# Editing a minibinder against a Brevibacillus helix-turn-helix protein

The target is a helix-turn-helix protein from Brevibacillus. The site lies mainly along its C-terminal helices, where exposed hydrophobic side chains sit among charged ones. The binder is a 65-residue minibinder with three helices.

Target sequence: MSLVIYMDKAKELGIFIAKAREKSGYRSQRQLSIDSGISTATLSRIESGAQMPTPETLNTLSKYLKATSYEELLERAGILHEDNHTPPSFKKGDPGDELTTIMYHKWDQLDERRRKQALKLIEILEQEADEENKKN

Starting binder: PGRGDLRRAAERLQRRYANLISPRDTLRIVIRILDGLEKGKSVDEVRREAIALARRLVAEARAAQ

Computed backbone of the complex, before any changes:
């Protein structure tokens, strides 16, 4: 991975965040700063590509940027890179990988109705997987 | 429903996608679903977004072979 590729990723992420901010109804970085608690200086550096945001900052942004998702922000930041040989841990108390921790945190934020909806949606994705497997 | 229900559902999904995408990519689909619901998106919108992500991930995995 070259330095040029890393710098391009930060600039591309910054442009994406600026567009998502506008699409989410925040005409200025100040408006988003007020709601999110992220300083205008930090938002300026992120949107210009001068600073790569942390996963914690991306999670905060995702709460206010309805035009995108936490998963999408993590992907564009290059955080979702993975090793094929290590499955995620689901064991209680296991430190686990970061994605499993994120999944449980997001689940905890849902009420009972939304949790039931999530389980039903996962079942629909199981059916999608079955259809995709038939194409092989 | 509890974390245990989520874990079992995610494990089933990983098994169904085992020949198509990685276990971590499967968790990305689950996270997209949870995030969309947390934001108040409709079930229909979340379904469409999750299926689109799943199809993209499968296409990307096939292209990398």
């Amino acid at each position: 991975m070259s330095l040029v590729i890393y710098m391009d990723k930060a600039k591309e992420l910054g442009i994406f965040i600026a567009k998502a901010r506008e699409k989410s109804g925040y005409r200025s970085q100040r408006q988003l700063s007020i709601d999110s608690g992220i300083s205008t200086a930090t938002l300026s550096r992120i949107e210009s590509g001068a600073q790569m945001p942390t996963p914690e900052t991306l999670n905060t942004l995702s709460k206010y940027l309805k035009a995108t998702s936490y998963e999408e922000l993590l992907e564009r930041a290059g955080i979702l890179h993975e090793d094929n040989h290590t499955p995620p841990s689901f064991k209680k108390g296991d430190p686990g990988d970061e994605l499993t921790t994120i999944m449980y945190h997001k689940w905890d934020q849902l009420d009972e109705r939304r949790r039931k909806q999530a389980l039903k949606l996962i079942e629909i994705l199981e059916q999608e997987a079955d259809e995709e497997n038939k194409k092989n | 429903p509890g974390r245990g229900d989520l874990r079992r559902a995610a494990e089933r999904l990983q098994r169904r996608y085992a020949n198509l995408i990685s276990p971590r990519d499967t968790l990305r689909i689950v996270i997209r679903i949870l995030d969309g619901l947390e934001k108040g998106k409709s079930v229909d919108e979340v379904r469409r977004e999750a299926i689109a992500l799943a199809r993209r991930l499968v296409a990307e995995a096939r292209a990398a072979q």

Every structure and outcome here is a prediction, with no measured affinity behind it. All edits are to the binder. Each mutant is made from the best design so far and compared with it, and its edits carry forward only if it ranks higher.

## 1. Glu11 and Asn19

Q: What happens with Glu11 to Lys and Asn19 to His?

A: The ranking holds steady. In helix 1, Lys11 rests against target Phe90 as Glu did, despite the reversed charge. Loop position 19 only grazes target Asn133 either way.

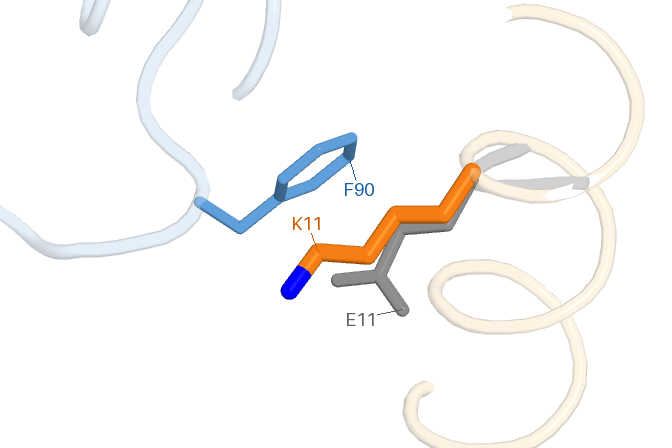
Glu11 to Lys beside target Phe90, with the old side chain gray, the new one orange and target residues blue. Throughout, dashed lines are the polar contacts of just the one model drawn; some don't hold up in repeat predictions, and the text doesn't count them.

## 2. Arg16

Q: What does Arg16 to Lys do alone?

A: Predicted affinity is essentially unchanged. This helix 1 residue gives up its salt bridge to target Glu126 but keeps the one to Asp130. Either positive side chain seems to suit this acidic patch.

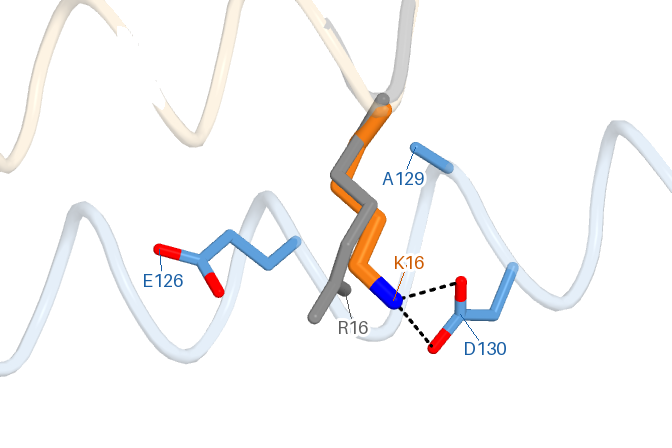
Arg16 to Lys near target Glu126, Ala129 and Asp130.

## 3. Tyr17

Q: How does Tyr17 to Trp fare?

A: It scores about the same. The larger ring in helix 1 reaches beyond target Ala129 to Glu128 and Glu132, and hydrogen-bonds to the Leu125 backbone. Binder Arg16 and Arg62 lose hydrogen bonds, perhaps offsetting the gain.

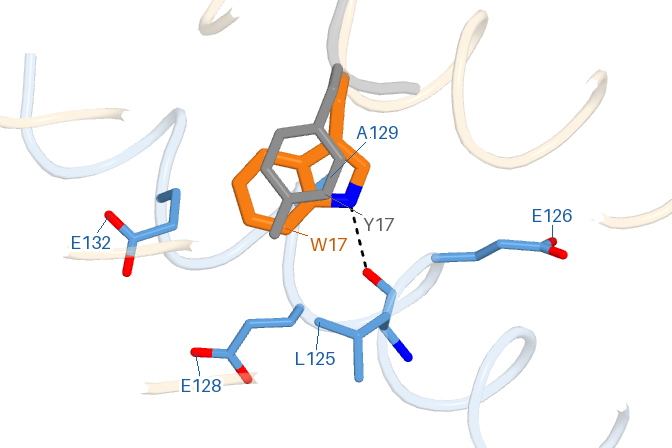
Tyr17 to Trp with target Leu125, Glu128, Ala129 and Glu132.

## 4. Arg3

Q: What follows from Arg3 to Pro?

A: Predicted affinity rises, and the edit is kept. Pro3 gives up a salt bridge to target Asp108, stays against Tyr104 and touches Lys92. Proline often suits the start of a helix, so it may steady helix 1.

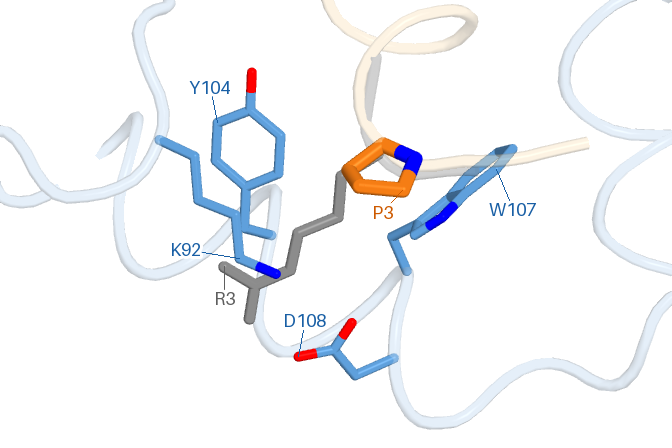
Arg3 to Pro among target Lys92, Tyr104, Trp107 and Asp108.

## 5. Thr26 and Asp35

Q: What about Thr26 to Val with Asp35 to Gln?

A: The mutant ranks higher, so both helix 2 edits carry forward. Gln35 trades a salt bridge with target Lys106 and a hydrogen bond to the Tyr70 backbone for hydrogen bonds to Ser62. Position 26 has no steady target contact, though valine could affect the binder's own packing. Neither edit can take sole credit.

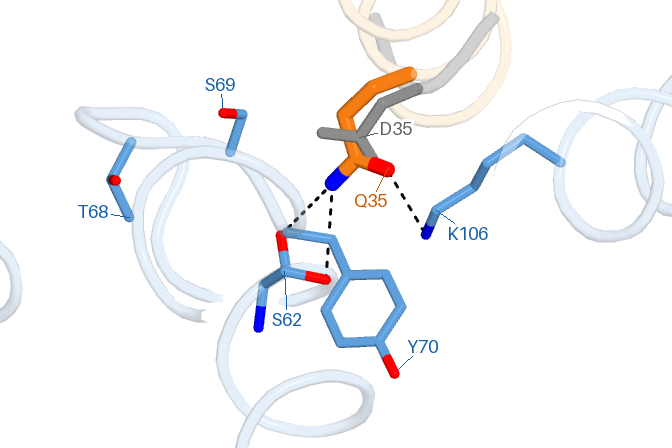
Asp35 to Gln near target Ser62, Ser69, Tyr70 and Lys106.

## 6. Glu38, Ala50 and Val58

Q: How do Glu38 to Lys, Ala50 to Pro and Val58 to Arg combine?

A: Computed binding goes down. Position 38 in helix 2 loses its salt bridge to target Lys106, while Arg58 in helix 3 gains hydrogen bonds to Ala129 and Asn133. Pro50 still touches target Leu125, but a proline within helix 3 interrupts backbone hydrogen bonding, making it a plausible culprit.

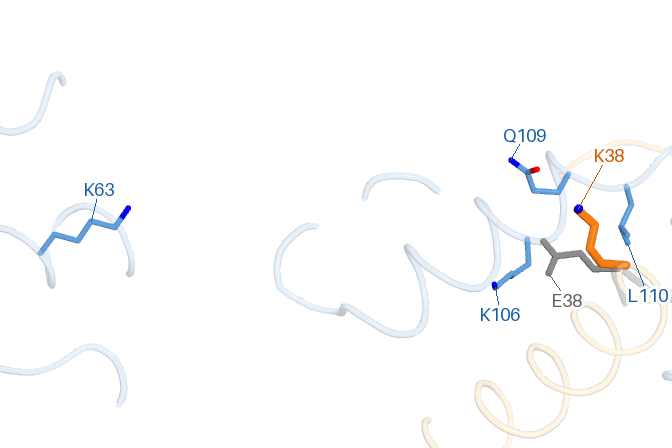
Glu38 to Lys beside target Lys106, Gln109 and Leu110.

## 7. Ile31

Q: What does Ile31 to Tyr change?

A: The ranking hardly moves. The helix 2 ring keeps target Glu71 and Ile102, leaves Leu99 and Met103, and meets Lys106. There appears to be room for a larger residue, without any reward.

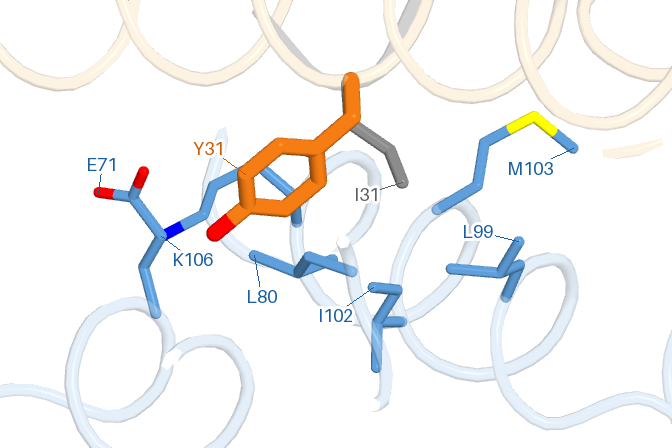
Ile31 to Tyr with target Glu71, Leu99, Ile102, Met103 and Lys106.

## 8. Arg47 and Ile51

Q: Where do Arg47 to Lys and Ile51 to Tyr land?

A: They score level with the best design so far. In helix 3, Lys47 keeps target Leu121 but lets go of Ile124, which Tyr51 picks up alongside Leu125 and Glu128. The packing seems merely redistributed.

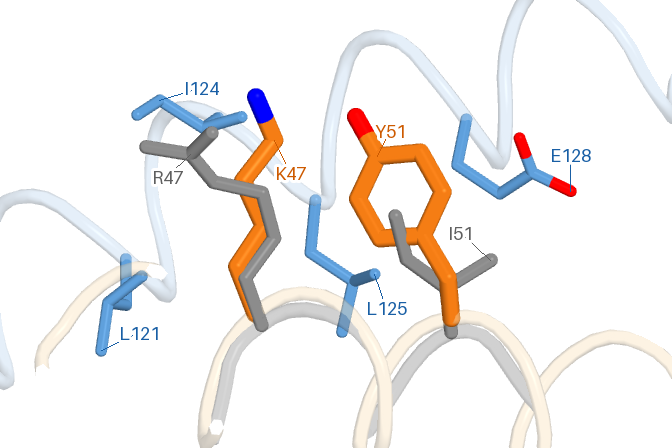
Arg47 to Lys and Ile51 to Tyr along target Leu121, Ile124, Leu125 and Glu128.

## 9. Leu13 and Arg28

Q: What comes of Leu13 to Trp and Arg28 to His?

A: The pair scores below the best design so far. Trp13 in helix 1 keeps target Ile122, Leu125 and Glu126, but binder Ile29 and Ile33 lose packing nearby, which may reflect crowding. His28 in helix 2 also drops the salt bridge to target Glu71. Either edit could be responsible.

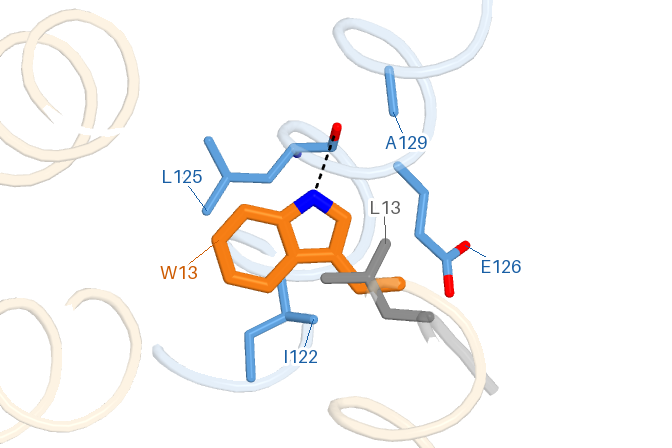
Leu13 to Trp against target Ile122, Leu125 and Glu126.

## 10. Ile31 again

Q: How does Ile31 to Arg compare?

A: Computed binding stays about level. Arg31 keeps target Ile102 but loses Glu71, Leu99 and Met103. The contacts do not explain why this costs so little.

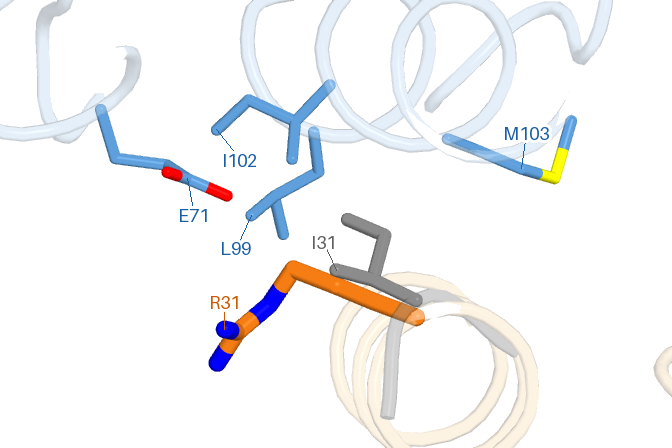
Ile31 to Arg near target Glu71, Leu99, Ile102 and Met103.

## 11. Arg47 and Arg55

Q: What do Arg47 to Leu and Arg55 to Tyr do?

A: The mutant ranks much the same. In helix 3, Leu47 covers target Leu121 and Ile124 as arginine did, suggesting that the carbon chain matters more than the charge. Tyr55 replaces a salt bridge to target Glu128 with a hydrogen bond.

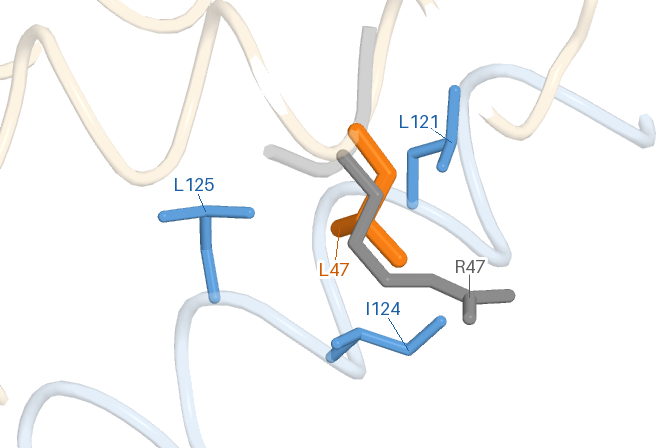
Arg47 to Leu beside target Leu121, Ile124 and Leu125.

## 12. Ile33, Leu37 and Arg55

Q: What happens with Ile33 to Arg, Leu37 to Val and Arg55 to Thr?

A: Predicted affinity falls. In helix 2, Arg33 brings a charge to a hydrophobic patch and loses target Ala118 and Ile122, while the shorter Val37 loses Gln117, Ala118 and Leu121. Thr55 in helix 3 no longer reaches target Glu128. Thinner hydrophobic packing is a likely cause, though no edit is isolated.

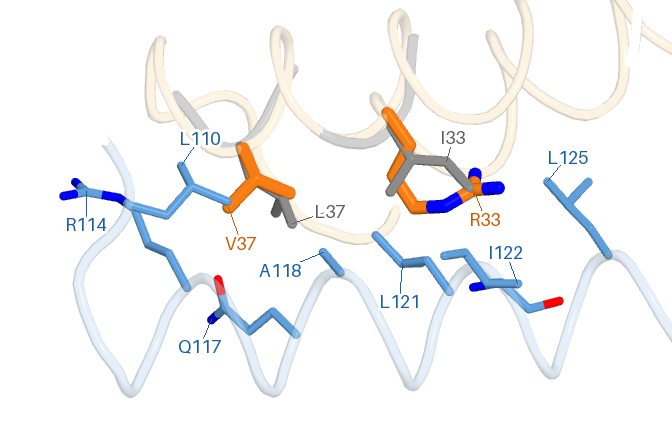
Ile33 to Arg and Leu37 to Val facing target Arg114, Gln117, Ala118, Leu121 and Ile122.

## 13. Tyr17, Leu34 and Gln35

Q: How do Tyr17 to Met, Leu34 to Thr and Gln35 to Asp fare?

A: There is little change in predicted affinity. Met17 in helix 1 keeps target Ala129. In helix 2, Thr34 exchanges target Met103 and Trp107 for Leu110, and Asp35 releases Ser62 while restoring the Lys106 salt bridge. Gains and losses may cancel.

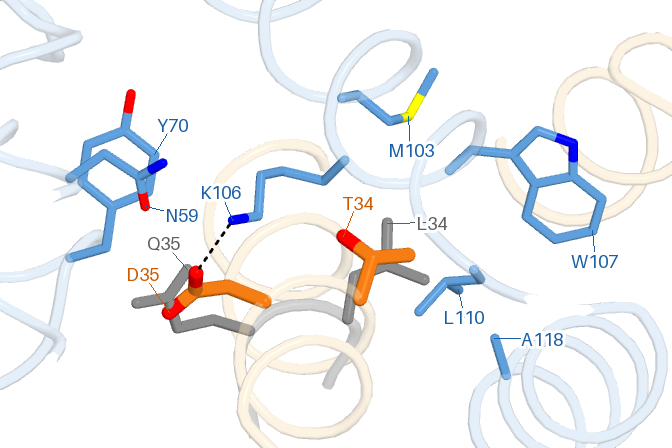
Leu34 to Thr and Gln35 to Asp near target Met103, Lys106, Trp107 and Leu110.

## 14. Ala9, Gln35 and Lys39

Q: What about Ala9 to Ser, Gln35 to Glu and Lys39 to Arg?

A: This mutant ranks lower. Ser9 in helix 1 sets a polar group against target Ile122, possibly a poor match. In helix 2, Glu35 swaps hydrogen bonds with target Ser62 for one to the Tyr70 backbone, and Arg39 picks up the Ser62 backbone. Asp35 was tolerated, so negative charge alone is an unlikely explanation.

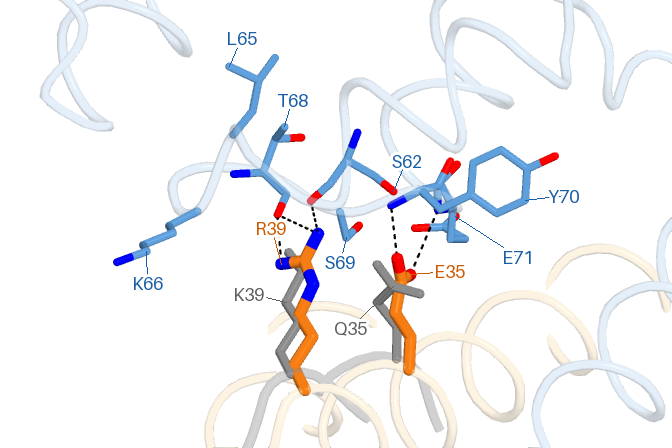
Gln35 to Glu and Lys39 to Arg around target Ser62, Thr68, Ser69 and Tyr70.

## 15. Ala10, Arg16 and Arg47

Q: What follows from Ala10 to Val, Arg16 to Lys and Arg47 to Lys?

A: Computed binding goes up, and all three edits are kept. Val10 in helix 1 packs against target Met103, where alanine touched Phe90. Lys16 retains the salt bridge to target Asp130, and Lys47 still covers Leu121 and Ile124. Both lysines appeared in earlier neutral mutants, which points toward valine's added hydrophobic bulk without isolating it.

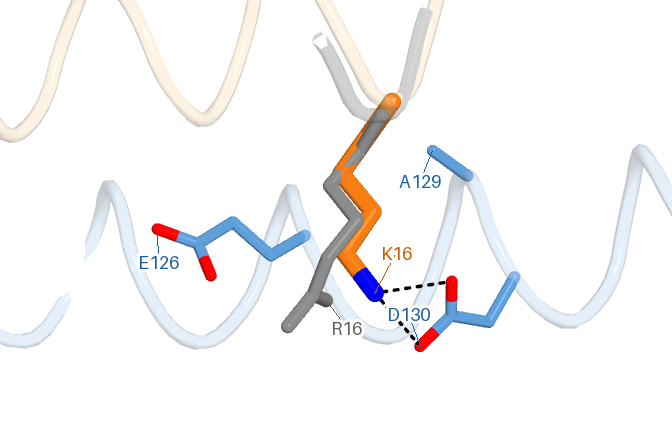
Arg16 to Lys beside target Glu126, Ala129 and Asp130.

## 16. Pro1, Arg7 and Leu34

Q: How do Pro1 to Trp, Arg7 to Thr and Leu34 to Met perform?

A: The score barely shifts. N-terminal Trp1 keeps proline's partners, including target Trp107 and Leu119, and adds a hydrogen bond to Arg115. Thr7 in helix 1 hydrogen-bonds to target Tyr104, and Met34 in helix 2 adds Leu110. Why these contacts bring no gain is unclear.

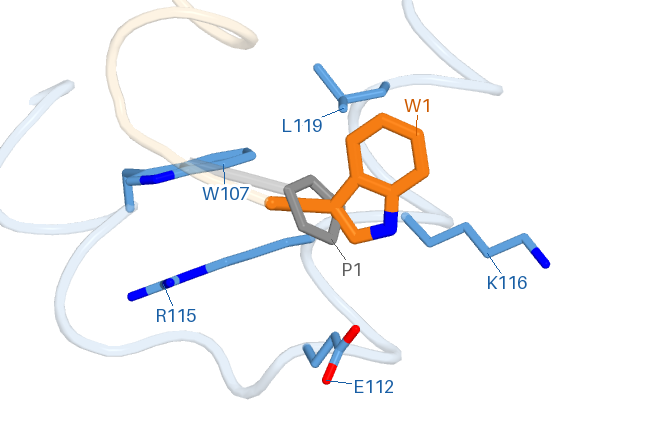
Pro1 to Trp with target Trp107, Arg115 and Leu119, the old binder laid onto the new pose.

## 17. Arg8 and Leu37

Q: What do Arg8 to Asp and Leu37 to Ile change?

A: Predicted affinity holds roughly steady. Position 8 in helix 1 had only a glancing contact with target Asp83 to lose. Ile37 trades target Leu121 for Leu110 while keeping Arg114, Gln117 and Ala118, so a leucine-sized substitute seems acceptable.

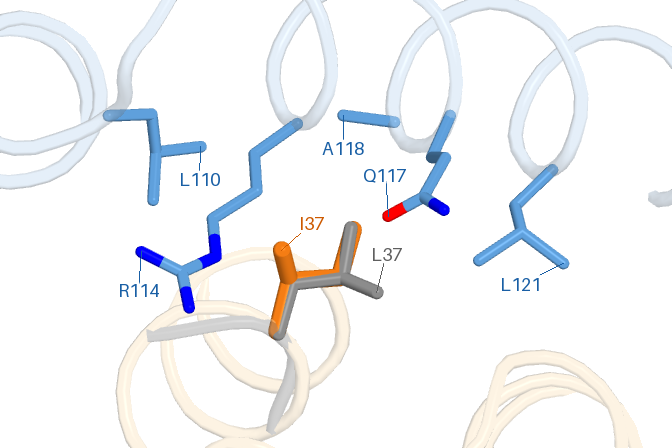
Leu37 to Ile among target Leu110, Arg114, Ala118 and Leu121, the old binder laid onto the new pose.

## 18. Glu38 and Lys41

Q: Where do Glu38 to Lys and Lys41 to Val land?

A: They rank alongside the best design so far. Lys38 loses the salt bridge to target Lys106 but hydrogen-bonds to Gln109, and loop residue 41 loses only a faint touch on Arg114. This suggests that the drop in mutant 6 owes more to Pro50 or Arg58.

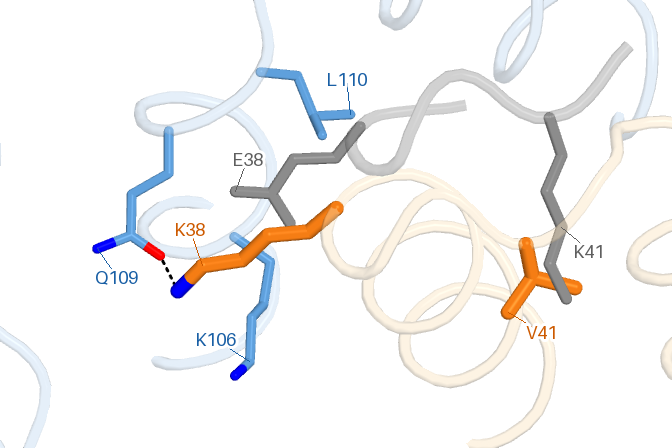
Glu38 to Lys and Lys41 to Val with target Lys106, Gln109 and Leu110.

## What this target wants

The best design overall is mutant 15, which ranks far above the start and has a confidently predicted interface. It carries Arg3 to Pro, Ala10 to Val, Arg16 to Lys, Thr26 to Val, Asp35 to Gln and Arg47 to Lys.

Final binder: PGPGDLRRAVERLQRKYANLISPRDVLRIVIRILQGLEKGKSVDEVKREAIALARRLVAEARAAQ

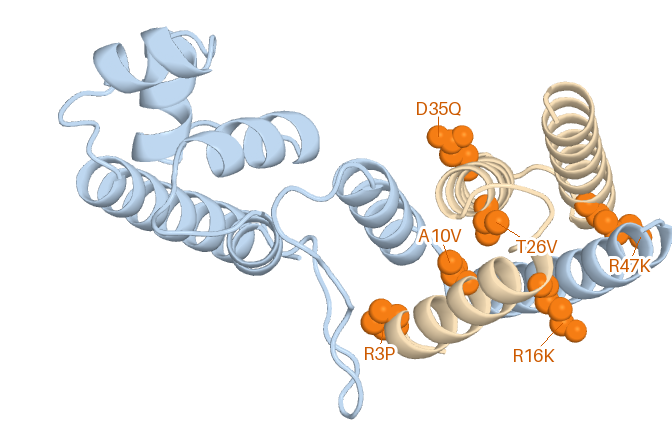
The final complex, with the target pale blue, the binder pale orange and side chains that differ from the start as orange spheres.

The predictions favor hydrophobic cover for two target patches. Binder Leu6, Val10, Leu27, Val30 and Leu34 gather around target Met103, while Ala9, Leu13, Ile33, Leu37, Val43 and Val46 cover the stretch from Gln117 to Leu125. Proline is favored at the start of helix 1, and Val26 with Gln35 as a pair.

Around these patches, either lysine or arginine at binder position 16 suits target Asp130, and position 47 accepts several side chains that can lie against target Leu121. Binder positions 17, 31 and 38 are also forgiving.

The changes to avoid are inferred from combined edits: proline inside helix 3, polar or charged residues at binder positions 9 and 33, a shorter residue at 37, and Trp13 together with His28. Extra contacts alone are no promise of higher predicted affinity.